How does a small protein grip a surface that is part oil and part salt? This site on a UPF0149 family protein from Gammaproteobacteria sets leucines, aromatic rings and glycines beside glutamates, glutamines and an arginine. A binder has to cover the nonpolar patches without stranding the polar groups.

The target sequence: MSAIDDERLPEYFDLQAALRRCGVAQGPAEVQGFALGLQCGQVSEPRRVWREELYSDLDPADVLAEECRRALDRVFDAAFQDTSDTPFELTLLLPRDIEVNSVRLGALRDWCQGFLYGFGLGGERLRHGLSAQTQELLHDITEFTRVDTENVDNSEQDQASLIEVEEYLREAVLLIRDDTQLERGGDEPK

The starting binder, a 92-residue minibinder: SDDDEAALARLEKYIDAMNNIASMLISSDGDEEMARILAKLREYRSKGLFKEMLAFLAEAIEIDNDDEQFQRFKSVMEALYDFLKEWLENNQ

Folding the sequences together gives this model.
């Protein structure tokens, strides 16, 4: 049992505010996508990569920078949670309880961009082990980065569609994660 | 400016991510055409030749190839084309 389970993920708008105060350009959804992409892509030295991409140039003596680093590391720790005794738990870090669909869709797009970036850092060592299902899921995530966020209304029908996309992305992460950890990889030779 | 530097960095990160994803879609038996396209995209990226990259992508996405692997590769090229086109329109 982790001593910090009740602090696993910061709230979306709390993290957004922390990132803005310390000058990190990425938003919360992109940051979580990046963490999950690093995990799914089995990137070498993922915490070093995380620090270099997000906060290595922030002033170590700045209280706001320290708050930001702690919040970011909670996102990383959730993506790299220990699953030896528990199932992998995943809740996407997206804005909730808002009725502005363009903001929600923008966050989903940003999440997908972050995921592809983190996953892409896995490099060529993964290309021969990816299942056809994983390739199809990556194709779909790529297509979600192409969504138009500017002419979206706030209908209840569109809000339901955004929930369906969120559920799809959550399941996609679980499936990709299982494939790249080789527990359910194909019969690919080594 | 700081805004221009941030916009350039975001473009560069997106191109790098999409090129890496495209690289992951090329099998070990590799289609030489997809490998050549990817090599050209990486060359344009390294030289900062983004208008040339956009023109090259416009031609590459018109290649008539029904292979499933090529279609997935094409999806990545199309996403890159859309992003690069919008970036160039907004940062000229």
């Amino acid at each position: 049992m982790s001593a910090i389970d009740d602090e696993r993920l910061p709230e979306y708008f709390d993290l957004q505010a922390a990132l803005r105060r310390c000058g990190v350009a990425q938003g919360p959804a992109e940051v979580q996508g990046f963490a999950l992409g690093l995990q799914c892509g089995q990137v070498s030295e993922p915490r070093r990569v995380w620090r270099e991409e997000l906060y290595s140039d922030l002033d170590p003596a700045d209280v706001l920078a320290e708050e930001c680093r702690r919040a970011l590391d909670r996102v990383f720790d959730a993506a790299f949670q220990d699953t030896s005794d528990t199932p992998f738990e995943l809740t996407l870090l997206l804005p909730r309880d808002i009725e502005v669909n363009s903001v929600r869709l923008g966050a989903l797009r940003d999440w997908c961009q972050g995921f592809l970036y983190g996953f892409g850092l896995g490099g060529e060592r993964l290309r021969h082990g990816l299942s056809a299902q994983t390739q199809e899921l990556l194709h779909d995530i790529t297509e979600f980065t192409r969504v138009d966020t500017e002419n979206v209304d706030n209908s209840e029908q569109d809000q339901a569609s955004l929930i369906e996309v969120e559920e799809y992305l959550r399941e996609a992460v679980l499936l990709i994660r299982d494939d790249t950890q080789l527990e359910r990889g194909g019969d690919e030779p080594k | 400016s700081d805004d221009d530097e941030a916009a350039l960095a975001r473009l560069e990160k997106y191109i790098d991510a999409m090129n890496n994803i495209a690289s992951m879609l090329i099998s070990s038996d590799g289609d030489e055409e997809m490998a050549r396209i990817l090599a050209k995209l990486r060359e344009y990226r390294s030289k900062g030749l983004f208008k040339e990259m956009l023109a090259f992508l416009a031609e590459a996405i018109e290649i008539d190839n029904d292979d499933e692997q090529f279609q997935r590769f094409k999806s990545v090229m199309e996403a890159l084309y859309d992003f690069l086109k919008e970036w160039l329109e907004n940062n000229q």

Every structure and every change in binding here is computed, not measured. Each design is compared with the template, the best binder so far, which meets the target through its first and fourth helices. Substitutions are always in the binder, and residues numbered above 100 always belong to the target.

What is the expected effect of Tyr14 to Phe, Ala79 to Gly and Phe83 to Gln?

Result: Binding is expected to diminish sharply. Tyr14 lies against Gln113 and hydrogen-bonds to Thr145, whereas Phe, lacking the hydroxyl, only grazes Tyr117. Gly79 loosens the contact with Arg146 and may destabilize its helix. Position 83 brushes Gln113 either way.

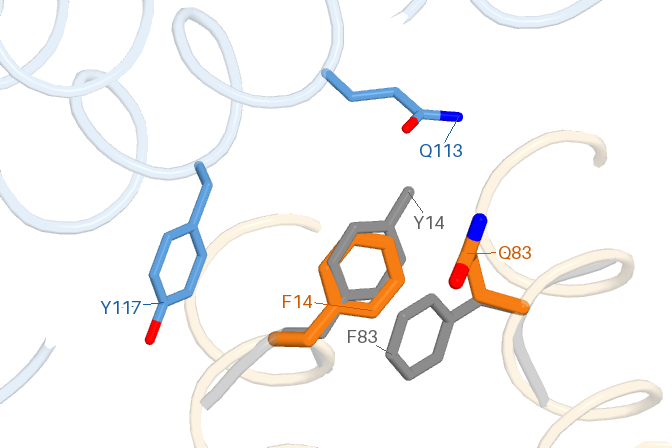
Tyr14 to Phe and Phe83 to Gln near Gln113 and Tyr117, the old binder overlaid on the new pose, with old side chains gray, new ones orange and target residues blue. These views use one predicted model apiece and draw its polar contacts as dashes; the text goes by what most predictions agree on, which may be fewer bonds.

Are Met24 to Arg, Ser28 to Glu and Ser75 to Asp deleterious to binding?

Result: Yes, severely so in the prediction, which finds no reliable binding arrangement. Met24 normally nestles among Phe119, Gly120, Gly122, Gly123 and Leu130, an unlikely home for a charge. Ser75 hydrogen-bonds to His139 and Glu143, and the latter could repel Asp. Ser28 has no steady partner to lose.

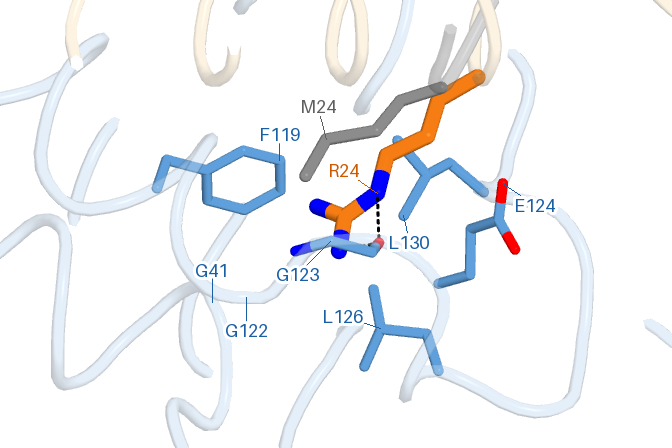
Met24 to Arg, with Phe119, Gly123 and Leu130.

If we introduce Lys13 to Ile and Ile21 to Leu, should the binder improve?

Result: No, expect a steep decline. Ile13 settles against Tyr117, which Lys only skims, but gives up a positive charge near the target's Glu53. Leu21 trades isoleucine's firm contact with Leu116 for glancing ones with Leu116, Leu138 and Thr142. Either change could be responsible.

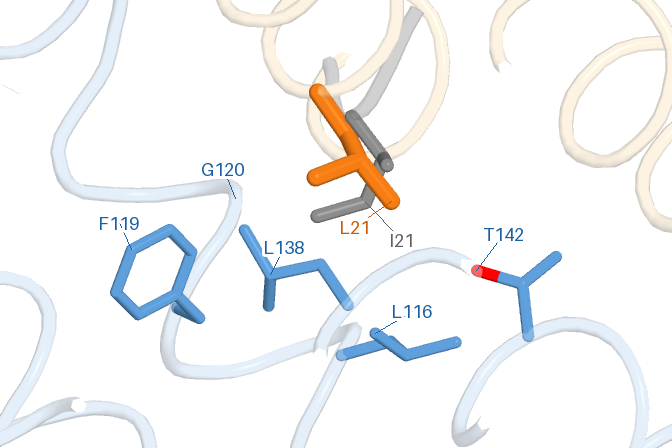
Ile21 to Leu, with Leu116, Leu138 and Thr142.

How does predicted affinity change with Lys13 to His and Met18 to Gln?

Result: Predicted affinity falls. His13 gains contact with Tyr117, but Gln18 only grazes Leu116, where Met packs properly. A polar amide is plausibly a poor cover for a leucine.

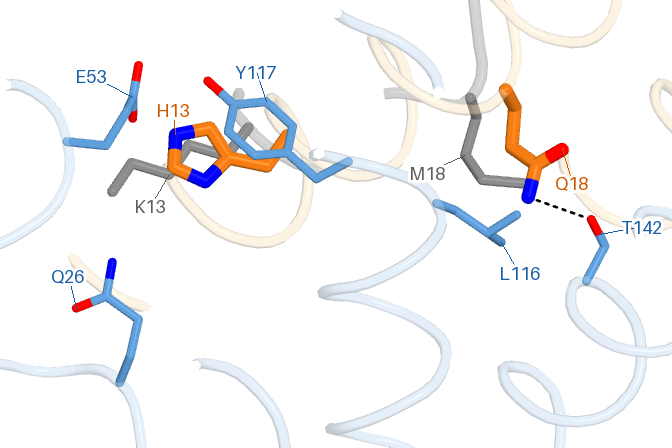
Lys13 to His and Met18 to Gln, with the target's Glu53, Leu116 and Tyr117.

What should Lys13 to Tyr and Ser28 to Asn do to binding?

Result: They are expected to weaken it greatly. Neither original residue makes a firm contact, and the variant cannot be placed with confidence, so the contacts offer no explanation.

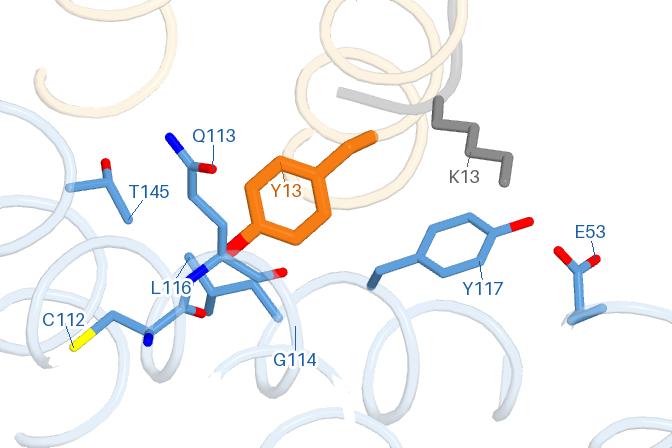
Lys13 to Tyr, overlaid on the earlier pose, with the target's Glu53, Gln113 and Tyr117.

Do Ala17 to Phe, Met24 to His and Ser28 to Asn harm binding?

Result: Yes, the predicted harm is large, and no dependable pose emerges. Ala17 sits directly against Tyr117, where a phenyl ring may not fit. The design also removes the well-packed Met24, so the cause is uncertain.

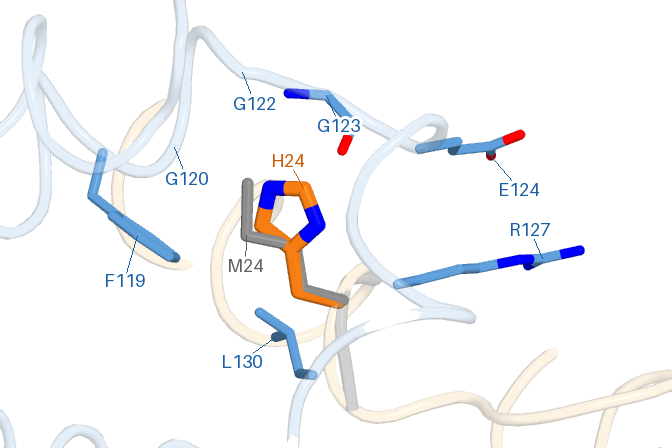
Met24 to His, overlaid on the earlier pose, with Phe119, Gly123 and Leu130.

Should we expect improvement from Asn20 to Gly, Ile21 to Met and Met24 to His?

Result: No, expect a decline. Met21 reaches beyond Leu116 to Phe119 and Leu138, and His24 stays in methionine's niche, hydrogen-bonding to the Phe119 backbone. Gly20, however, loses asparagine's hydrogen bond to the Gly120 backbone. That loss, or glycine's floppiness in a helix, may outweigh the new contacts.

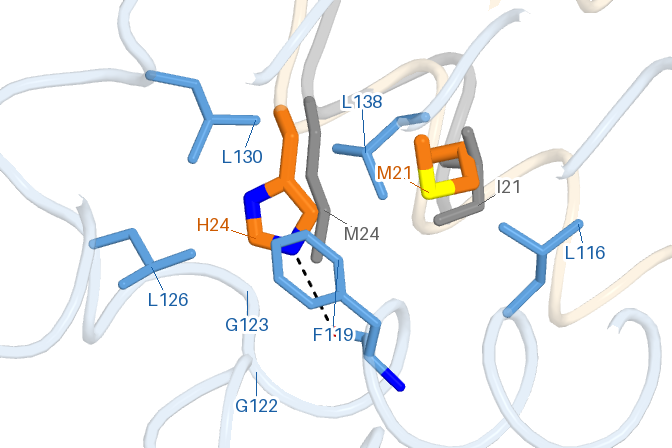
Met24 to His and Ile21 to Met, with Leu116, Phe119, Leu130 and Leu138.

What happens to predicted affinity with Ala17 to Tyr and Ile21 to Met?

Result: It falls steeply, and the binder has no convincing placement. Met21 was accommodated in the previous design, so suspicion falls on Tyr17, another large ring where a methyl group meets Tyr117.

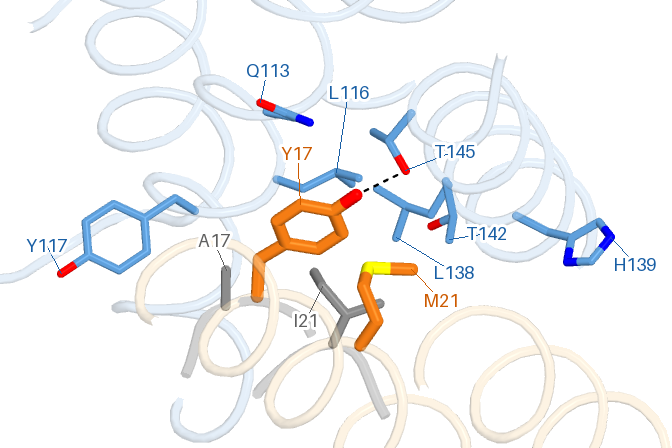
Ala17 to Tyr and Ile21 to Met, with Gln113, Leu116 and Tyr117.

What effect is expected from Ala17 to Leu, Val76 to Asn and Ala79 to Leu?

Result: Binding is expected to drop greatly, with no trustworthy pose. The alanines rest against Tyr117 and Arg146, while Val76 lightly touches Thr142. Every enlargement of position 17 has coincided with a lost pose, which suggests tight space, though none was tested alone.

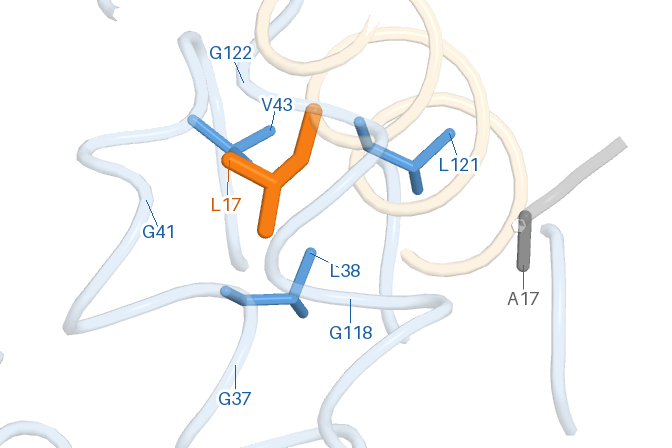
Ala17 to Leu, overlaid on the earlier pose, with the target's Leu38, Gly118 and Leu121.

Are Lys13 to Pro and Ile21 to Phe deleterious?

Result: Yes, they are predicted to be. Pro13 meets Tyr117 and Phe21 adds Leu138 to its contact with Leu116, but the binder's Leu25 comes away from Gln135. Proline lacks a backbone NH and may distort the first helix.

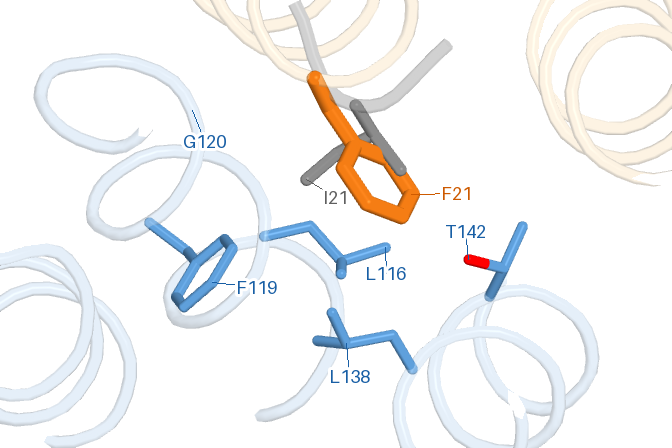
Ile21 to Phe, with Leu116, Phe119 and Leu138.

Would Met18 to Phe and Asp29 to Asn improve the binder?

Result: Yes, improvement is expected. Phe18 packs against Leu116 as Met does, perhaps covering it better with a broad, rigid ring. Position 29 lies in a loop with no steady target contact before or after, though losing its charge could matter. Both substitutions enter the template.

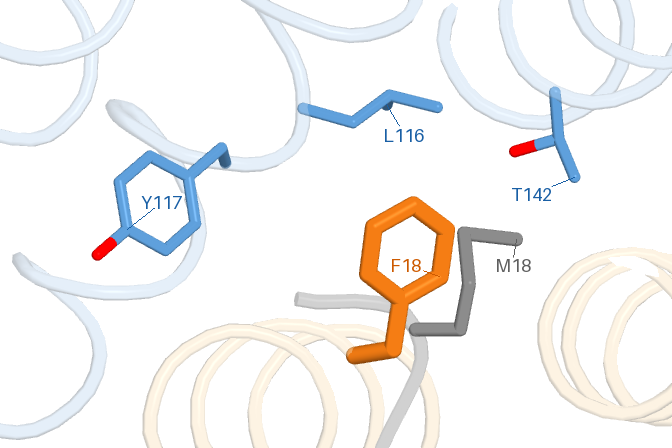
Met18 to Phe, with Leu116, Tyr117 and Thr142.

How does predicted affinity respond to Arg72 to Phe and Ser75 to Ala?

Result: It holds steady. Phe72 gives up arginine's hydrogen bond to Gln135, keeps the packing on Gln135 and His139, and adds Leu138. Ala75 forfeits serine's hydrogen bonds to His139 and Glu143. Nonpolar contact seems to offset the polar losses, and the template is unchanged.

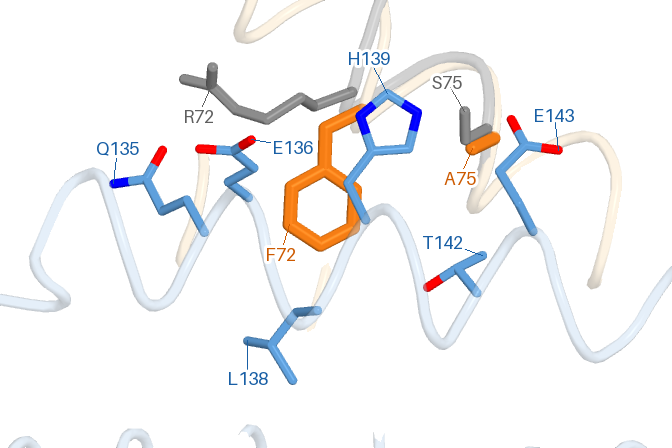
Arg72 to Phe and Ser75 to Ala, with Gln135, Leu138, His139 and Glu143.

What is the expected effect of Arg10 to Thr and Ile21 to Leu?

Result: Binding is expected to diminish. Arg10 forms a salt bridge with the target's Glu30, which short, neutral Thr cannot replace. Leu21 keeps Leu116 but loses Gly120, while the binder's Asn20 and Met24 stop packing on Gly120 and Leu126, respectively.

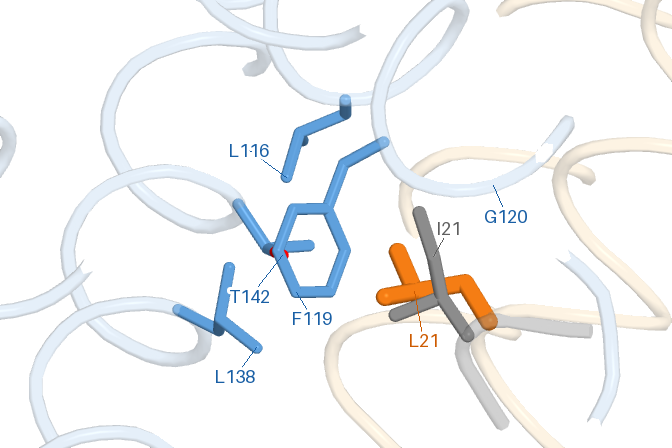
Ile21 to Leu, with Leu116, Phe119 and Gly120.

Do Leu25 to Ala, Gln71 to Glu and Glu78 to Lys hurt binding?

Result: No, they are predicted to be about neutral, and the template stays. Ala25 loses Gln135, the binder's Met24 slips off Leu126, and position 71 still just brushes His139. Lys78 sacrifices a salt bridge with Arg146 but removes a negative charge beside Glu143, so those effects may cancel.

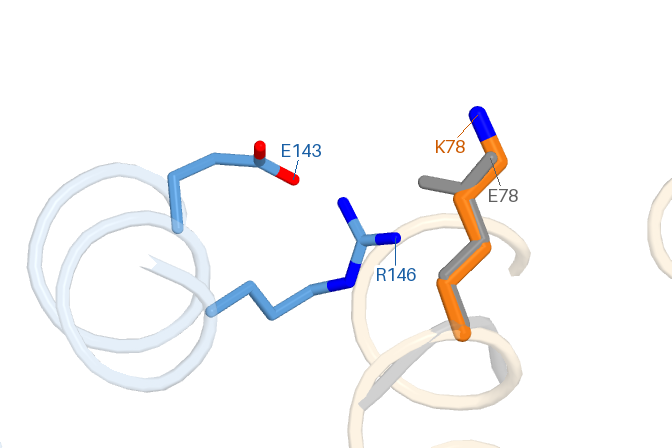
Glu78 to Lys, with Glu143 and Arg146.

If we make Ile21 to Leu and Ser75 to Ala, should the binder improve?

Result: No, expect no meaningful change. Leu21 again keeps only Leu116, and Ala75 swaps hydrogen bonds for packing on Thr142. The binder's Glu68 also approaches the like-charged Glu136. Neither substitution is kept, but Leu21 is tolerated here, hinting that the earlier declines owed more to replacing Lys13 or Arg10.

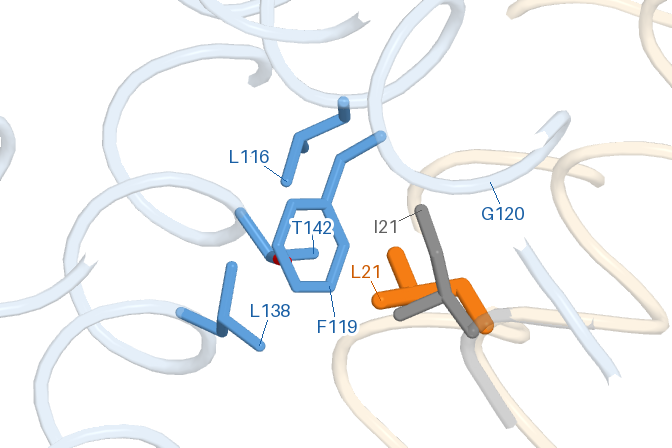
Ile21 to Leu, with Leu116, Gly120 and Leu138.

What change in predicted affinity follows Arg72 to Phe, Ser75 to Ala and Phe83 to Met?

Result: Predicted affinity rises, and all three join the template. Phe72 again lies across Gln135, Leu138 and His139, Ala75 packs on Thr142 and Glu143, and the binder's Tyr14 gains a hydrogen bond to the target's Glu30. The first two substitutions were neutral as a pair, so Met83 makes the difference in this setting. It only grazes Gln113, where Phe has no steady contact, so it may act indirectly through the binder's own packing.

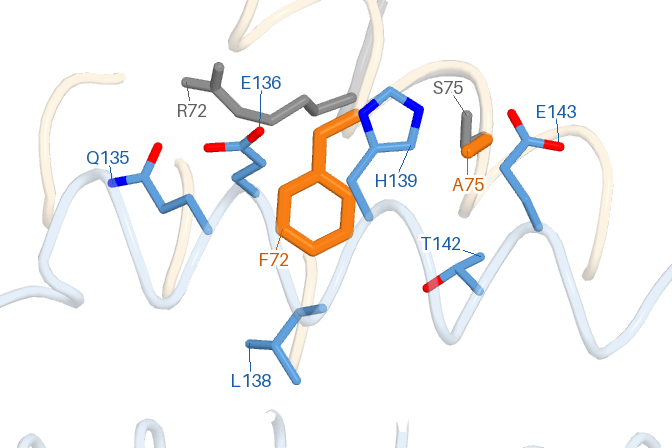
Arg72 to Phe and Ser75 to Ala, with Gln135, Leu138, Thr142 and Glu143.

What should Tyr14 to Gln and Ala75 to Arg do to binding?

Result: They are expected to diminish it sharply. Gln14 keeps only faint contact with the target's Glu30, Gln113 and Tyr117, all of which Tyr engages firmly. Arg75 gains a salt bridge to Glu143 but brings its charge close to Arg146, and the binder's Ala17 leaves Gly120. The new ion pair apparently cannot repay these costs.

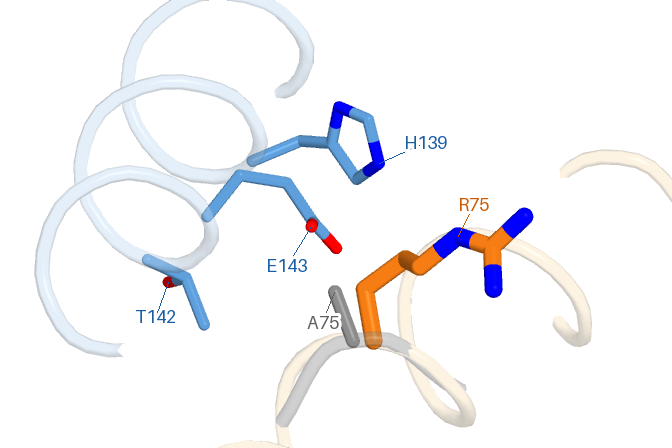
Ala75 to Arg, with His139, Thr142 and Glu143.

The best design overall carries Met18 to Phe, Asp29 to Asn, Arg72 to Phe, Ser75 to Ala and Phe83 to Met. It is predicted to bind far better than the starting binder, with a confidently modelled interface.

Its sequence: SDDDEAALARLEKYIDAFNNIASMLISSNGDEEMARILAKLREYRSKGLFKEMLAFLAEAIEIDNDDEQFQFFKAVMEALYDMLKEWLENNQ

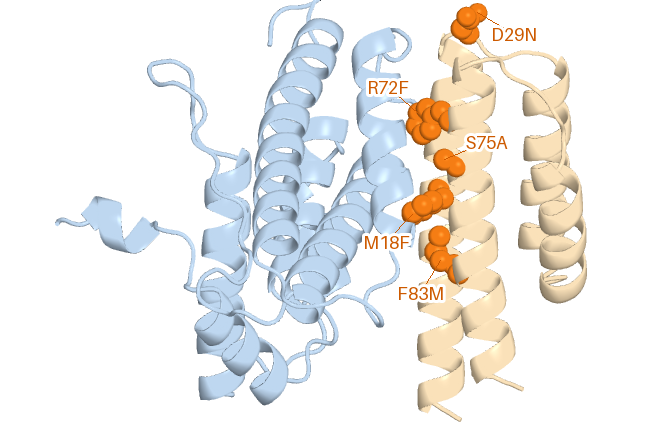
The final complex, with the target pale blue, the binder pale orange and side chains that differ from the start as orange spheres.

What does this target want? The predictions favor a nonpolar center on the binder's first helix: Phe18 and Ile21 against Leu116, Met24 among Phe119, Gly123 and Leu130, and a small Ala17 against Tyr117 and Gly120. Polar partners surround it. The binder's Arg10 and Lys13 pair with the target's Glu30 and Glu53, Tyr14 offers both a ring and a hydroxyl, and Asn20 and Ser28 hydrogen-bond to the backbone at Gly120 and Leu130.

On the fourth helix, the predictions favor Phe72 over Leu138 and a small Ala75 by Thr142, in combination with Met83. The binder's Gln69 hydrogen-bonds to Gln135, while Ala79, Glu78 and Asp82 meet Arg146. Positions 25 and 78 appear more forgiving.

Most substitutions came in groups, so the warnings are inferences. The predictions disfavor bulk at binder position 17, charge at 24 or 75, glycine or proline in the contact helices, and replacing Arg10, Lys13 or Tyr14.